# Antibody Fv variants against a VRR-NUC domain-containing protein

The target was a VRR-NUC domain-containing protein.

Target sequence: MREAVVENKLRNATKQRGGIALKFTSPGLAGVPDRLIILPGEKYAFVEVKRPGGKTRPIQKIRHQQLRNLGCKVYILDHPDNITDILNEIQAV

Starting Fv: VH: EVQLVQSGAEVKKPGSSVKVSCKASGGDSTQPKYSWVRQAPGQGLEWMGGISTTLGTANYAQKFQGRVTITADESTSTAYMELSSLRSEDTAVYYCARYDIEGPYAVSWGQGTLVTVSS VL: NFMLTQPHSVSESPGKTVTISCTRSSGNIGDESVYWYQQRPGSAPTTVIYRNSNRPSGVPDRFSGSIDSSSNSASLTISGLKTEDEADYYCQSSDYRIRVAVFGGGTKLTVL

The two are predicted to dock like this:
């Protein structure tokens, strides 16, 4: 299963909850997560999308920890079966 | 895969507290969630509470609210459950379980910790 | 809060198929992941189904999980029953809005 399939499923599931899955980029700062998920009620998190079995690169690990240290939530999504659990956790905050 | 090793059995008097540890090894997840589940003799599994390391917060079943504290130390990959004001009906095997939301992980279970509350 | 109701016991002969139900009292079964655990006497539980229908490595494909939204229930199906399948089986689900989890009452499976 390719990363794009996982990403499309994430986008659709986010939309079904009334949210948006924005593509997130930061020119000049490597390793930021692929997506910013925003759900109703100001619930948000960053999501790094990987193909099944994909690994987080070292620069991504550093960036993810930096974001977490600032109080942001960062999830790694490597299979569409995990989407429900991730979105539920974002919504619960 | 992920293995959970719990602290040893304890015998406690009513009114005291117990703190059970659960050390994880072998996993690579940065997003673990831990649950504490108990089983009284001859009874089923009962969820006590859990902690999301991503959220940094614990939640408890209403029955245990005010008596249970669940924490995690990410530097040692160890979760803790402390139950206070022990009574005889708290005699049970206490399990930790760990859920990782990345990779092919199922829920992993610790071996259990027998806590006996007797006068 | 909600409850998960399982049959107290089920029994079936070796080689046959059994289905253990898990009915959710409130909220939608399809909104939360369902897990199934096996517990043999004297042992810790082990996971046989996670996220509704997935098998951990080492769990035979004769174990399967499913969701039925119309009856608001989940099912664990074990085909080709073996005597080693004799155990207690628990379902688990949750309510993410209040961040609680609930176990079913458990089902004792006897293989005779």

All structures and outcomes described here were predicted by computation, and none was measured.

## The heavy-chain loops and their light-chain neighbours

The first mutant, K to Y at position H:33, ranked far lower than the starting design (H: and L: mark the binder's heavy and light chains, each numbered sequentially). In CDR-H1, H:K33 had formed a salt bridge with target E89, whereas the mutant could not be placed reliably on the target. Either the lost charge or the bulky ring may have been responsible.

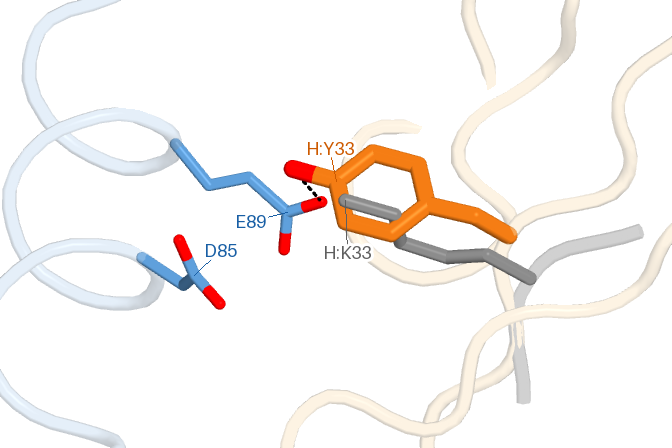
K to Y at position H:33, with the old side chain in gray, the new one in orange and target D85 and E89 in blue. Here and below, any dashes link polar atoms that lie close in one sampled model; a bond that most other predictions lack is treated as absent in the text.

Changing A to S at position H:106 left the ranking about the same, and the starting design remained the running best. Neither residue touched the target consistently. A salt bridge appeared between H:E102 and target R68, without evident benefit.

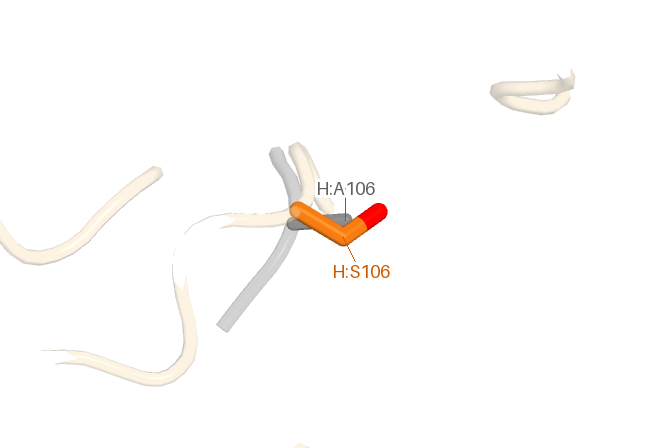
A to S at position H:106, with no target residue near enough to draw.

The mutant combining T to V at position H:54 with E to R at position H:102 far outperformed the start in silico and became the running best. H:T54 had rested against target K73 and Y75, and valine kept only Y75. Like the glutamate before it, H:R102 lay against target I76, but it also packed and formed a salt bridge with D78 and hydrogen-bonded to the G54 backbone. Elsewhere, H:Q31 gained packing with target I76, and H:P104 with target H79. A positive charge plausibly suited the acidic D78 better, although neither mutation was tested alone.

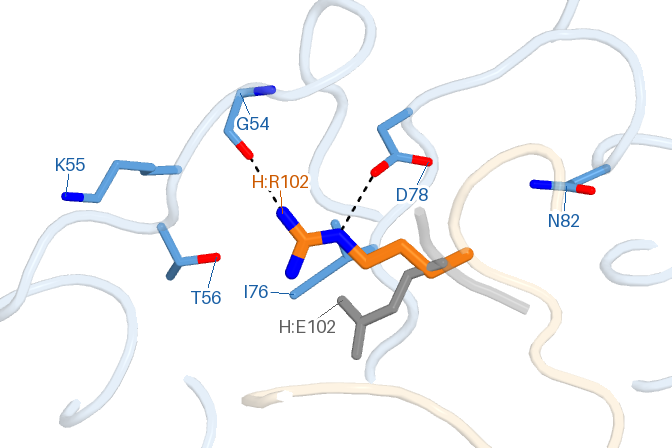
E to R at position H:102, near target G54, I76, D78 and N82.

Pairing G to Y at position H:103 with R to N at position L:51 gave a far lower predicted affinity. The H:G103 backbone had hydrogen-bonded to target D78 and N82, which tyrosine only grazed. L:R51 had contacted target D81, hydrogen-bonded to N82 and formed a salt bridge with D85, while the shorter, neutral asparagine scarcely reached D81. Either loss could account for the drop.

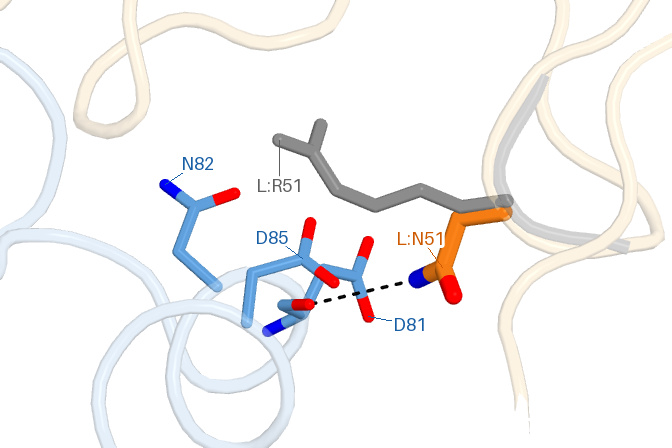
R to N at position L:51, with target D81, N82 and D85.

With R to L at both position H:102 and position L:99, the design ranked far lower. H:R102 had engaged target G54, I76 and D78, and L:R99 had lain against target A92, but the mutant yielded no dependable model of the complex. Leucine cannot pair with a carboxylate, so losing the D78 salt bridge was a plausible cause, though the light-chain mutation may also have mattered.

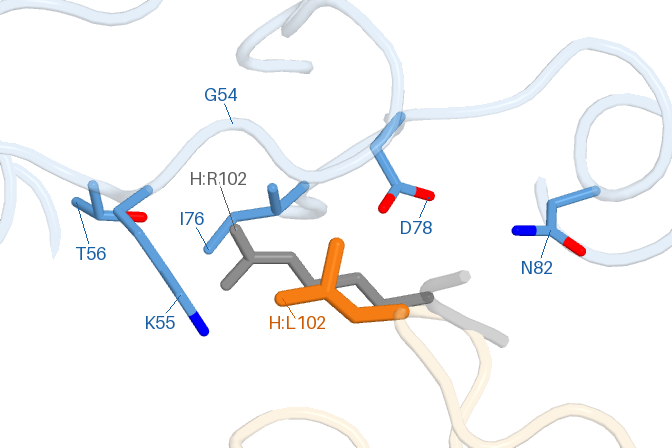
R to L at position H:102, near target G54, I76, D78 and N82.

V to W at position H:54 underperformed the running best in silico by a wide margin. Both residues packed against target Y75, but H:S52 and H:L55 lost their contacts with target E89, and H:P104 left target H79. Although H:I101 picked up E89, the large indole probably displaced the surrounding CDR-H2 loop.

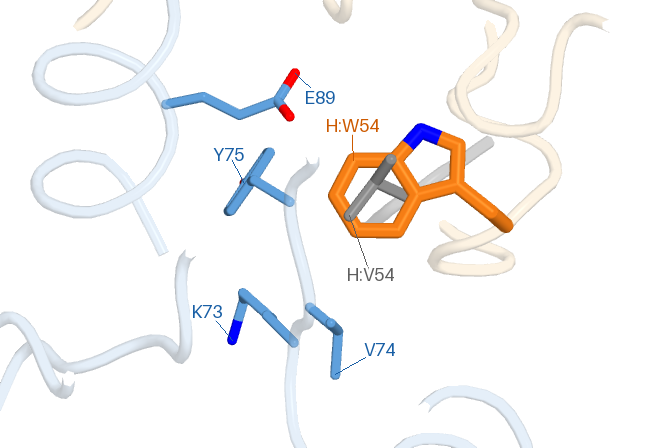
V to W at position H:54, with target K73, V74, Y75 and E89.

## Polar positions facing target D81, I76 and N88

Predicted affinity was lower for N to Y at position L:54. Asparagine had only brushed target D81, whereas tyrosine packed against it and formed a hydrogen bond. H:P104 lost its contact with target H79, but the contacts did not clearly explain the decline.

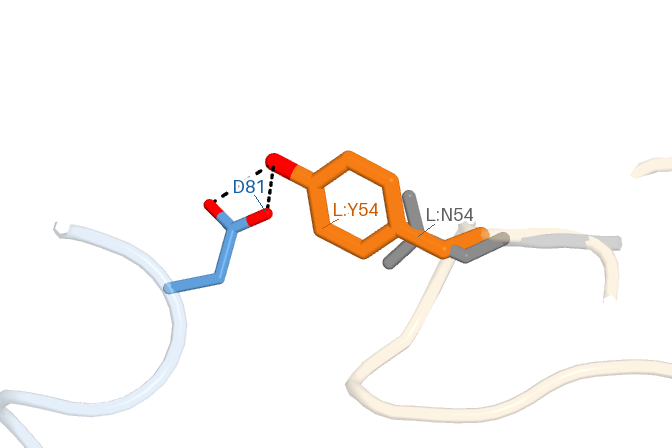
N to Y at position L:54, beside target D81.

The mutant carrying Q to Y at position H:31 and G to R at position H:103 ranked far lower. H:Q31 had packed against target Y75 and I76 and hydrogen-bonded to the I76 backbone, while the H:G103 backbone had bonded to target D78 and N82. The mutant's binding mode was uncertain. Larger side chains may have obstructed these close approaches, but their separate effects were unresolved.

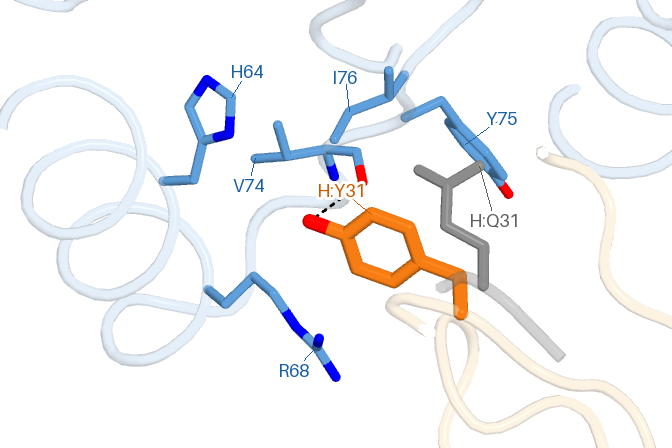
Q to Y at position H:31, near target R68, V74, Y75 and I76.

E to I at position L:32 underperformed in silico. Glutamate had made marginal contact with target N88, and isoleucine made no lasting contact. Hydrogen bonds from L:D31 to target N88 and from L:S33 to target D85 disappeared, as did packing between H:L55 and target K73. A branched hydrophobic residue may have unsettled CDR-L1 against this polar helix.

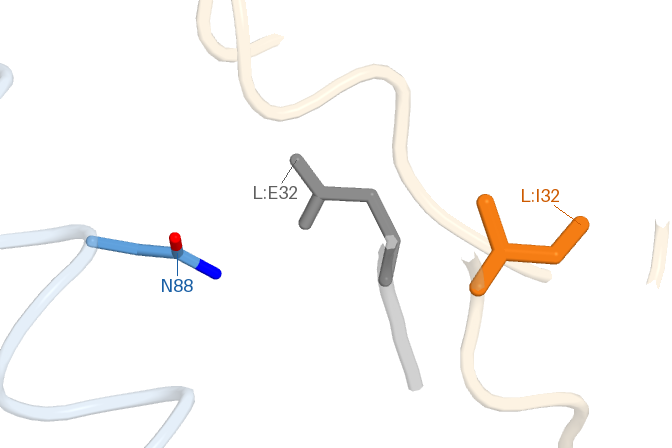
E to I at position L:32, beside target N88.

## CDR-H3 and CDR-H1

Mutation of I to L at position H:101 ranked higher and was carried forward. Leucine preserved the packing against target Y75 and I86 and the backbone hydrogen bond to N82, and additionally reached D85. L:Y35 also gained a hydrogen bond to target D85. Moving the side-chain branch farther from the backbone seemed to improve the fit without adding bulk.

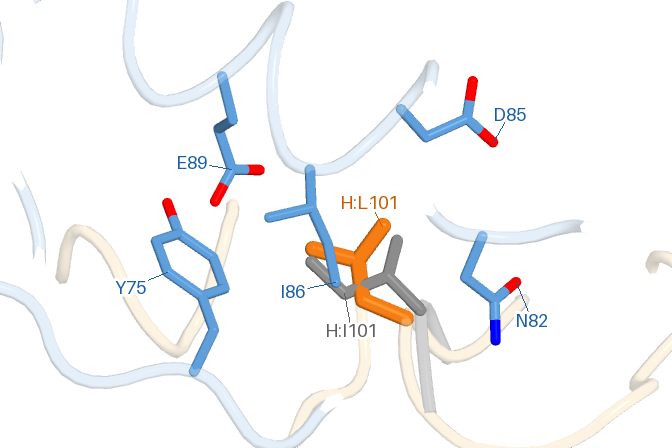
I to L at position H:101, with target Y75, N82, D85, I86 and E89.

Against this new running best, Q to V at position H:31 had a far lower predicted affinity. Valine still touched target Y75 but lost both the packing and the backbone hydrogen bond at I76, presumably because it is short and has no polar group. A new contact between H:V54 and target K73 did not compensate.

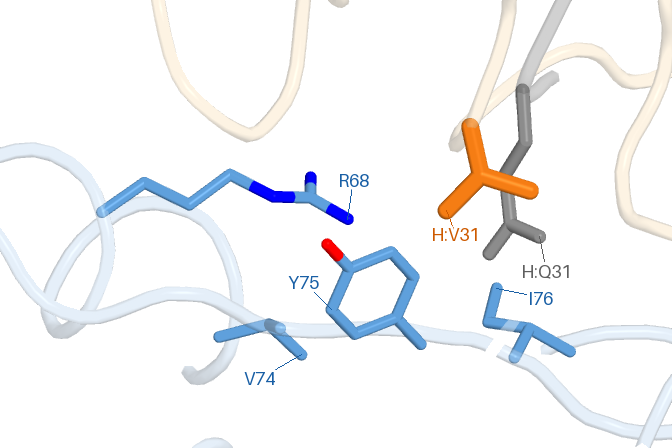
Q to V at position H:31, with target R68, V74, Y75 and I76.

P to T at position H:104 ranked about level with the running best and was not kept. Threonine lay against target H79 as proline had, suggesting that the ring was not essential. The backbone hydrogen bond from H:L101 to target N82 was lost at no apparent cost.

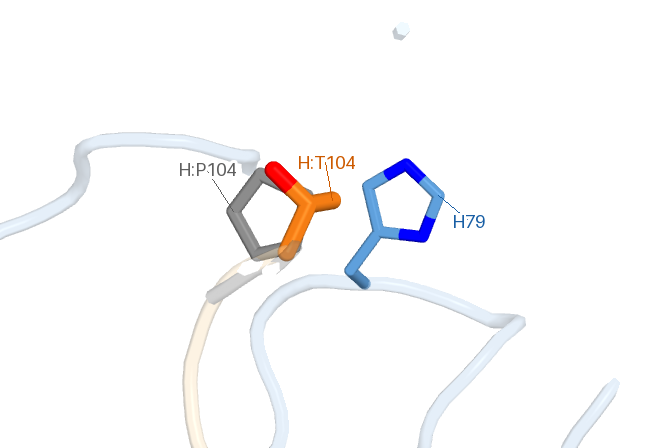
P to T at position H:104, beside target H79.

In silico, Q to K at position H:31 underperformed heavily. Lysine gave up the glutamine's contacts with target Y75 and I76 and settled against R68, where the like charges probably repelled. H:V54 gained target K73, but the contacts of H:K33 with target E89, H:L101 with target D85 and H:G103 with target N82 were lost.

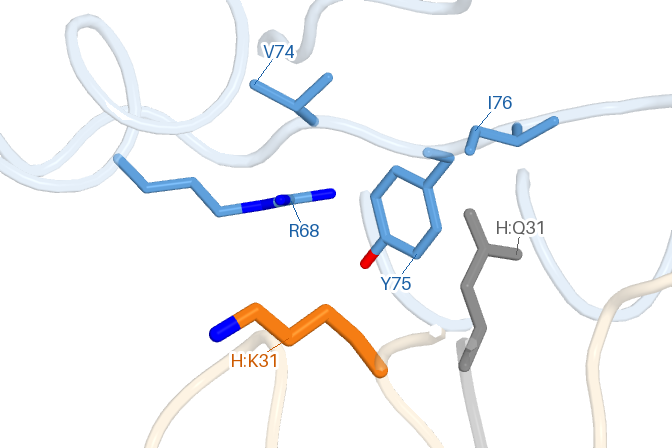
Q to K at position H:31, with target R68, V74, Y75 and I76.

Predicted affinity was higher with D to P at position H:100, and this mutant became the running best. Aspartate had only skimmed target N82, and proline had no persistent contact. H:V54 gained packing with target K73, while H:K33 lost its salt bridge to target E89 and H:L101 lost its contacts with target Y75 and N82. These changes did not explain the gain. Proline may have stiffened CDR-H3, or removing a negative charge may have helped near an acidic surface.

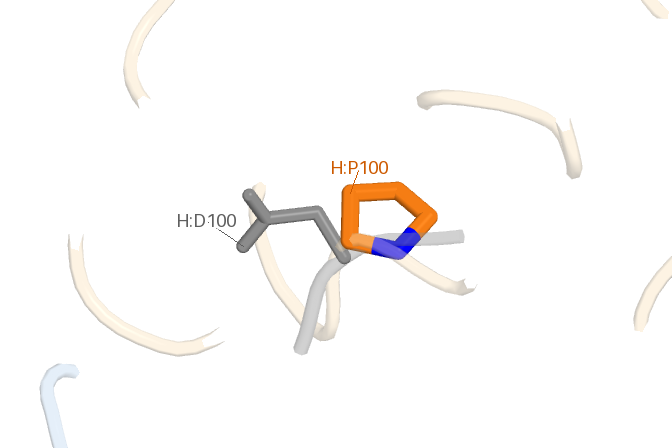
D to P at position H:100, with no target residue near enough to draw.

## Side chains around target D85 and I76

S to H at position L:33 left predicted affinity essentially unchanged, so serine was retained. Histidine kept the hydrogen bond to target D85 and added packing against T84, and H:K33 came to rest on target E89. At target D81, L:N54 gained a hydrogen bond while L:R51 lost its bond to the backbone, so gains and losses may have cancelled.

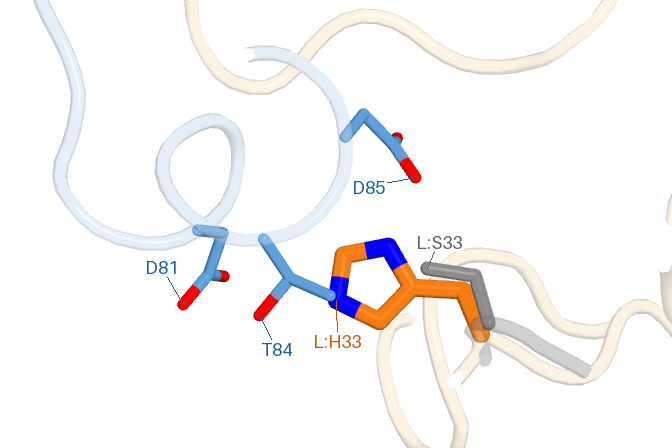
S to H at position L:33, with target D81, T84 and D85.

Q to N at position H:31 ranked lower than the running best. Asparagine retained the contact with target Y75 and the hydrogen bond to the I76 backbone, but no longer packed against I76. Its shorter amide side chain apparently did part of glutamine's job, consistent with a milder penalty than valine or lysine had incurred.

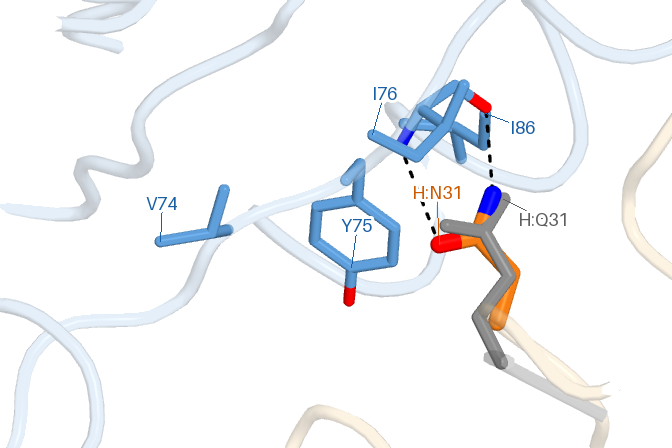
Q to N at position H:31, with target V74, Y75, I76 and I86.

Together, L to F at position H:101 and Y to R at position L:35 underperformed in silico. Phenylalanine packed against target D85 as leucine had, and arginine replaced tyrosine's hydrogen bond to D85 with a salt bridge. L:N54 also gained a hydrogen bond to target D81. The contacts offered no clear cause, though either new residue might have crowded the site.

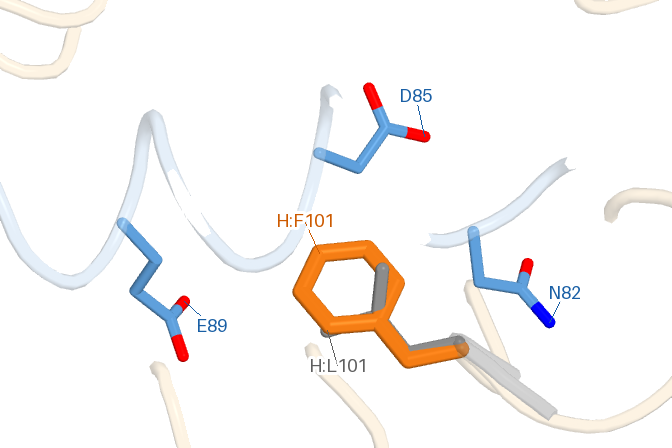
L to F at position H:101, with target N82, D85 and E89.

## The whole interface

The best design overall combined T to V at position H:54, D to P at position H:100, I to L at position H:101 and E to R at position H:102. It ranked far higher than the start, and its interface was predicted with confidence.

Final Fv: VH: EVQLVQSGAEVKKPGSSVKVSCKASGGDSTQPKYSWVRQAPGQGLEWMGGISTVLGTANYAQKFQGRVTITADESTSTAYMELSSLRSEDTAVYYCARYPLRGPYAVSWGQGTLVTVSS VL: NFMLTQPHSVSESPGKTVTISCTRSSGNIGDESVYWYQQRPGSAPTTVIYRNSNRPSGVPDRFSGSIDSSSNSASLTISGLKTEDEADYYCQSSDYRIRVAVFGGGTKLTVL

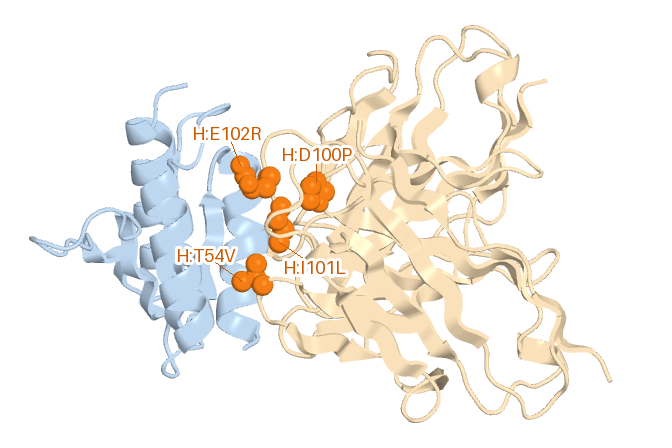
The final complex, with the target in pale blue, the binder in pale orange and side chains that differ from the start as orange spheres.

Along the target strand from K73 to I76, the predictions favored glutamine at H:31, whose amide bonded to the backbone while its side chain packed against Y75 and I76. They also favored a compact residue such as valine at H:54, flanked by H:S52 and H:L55 against target E89. In CDR-H3, the preferred pattern was proline at H:100, leucine at H:101 against target D85, arginine at H:102 paired with target D78, and glycine at H:103 with its backbone bonded to target D78 and N82. The evidence for H:102 and H:103 came only from combined mutations.

Along the target helix from D81 to A92, the favored light chain supplied hydrogen bonds from the L:D31 backbone and from polar L:E32, L:S33, L:Y35 and L:R51, with packing from L:Y96 and L:R99. Positions H:104, H:106 and L:33 tolerated the substitutions tried.

The predictions argued against shortening H:31 or placing a positive charge there near target R68, against large aromatics at H:33, H:54 or L:54, and against a branched hydrophobic residue at L:32. An added hydrogen bond or salt bridge did not by itself ensure a higher predicted affinity.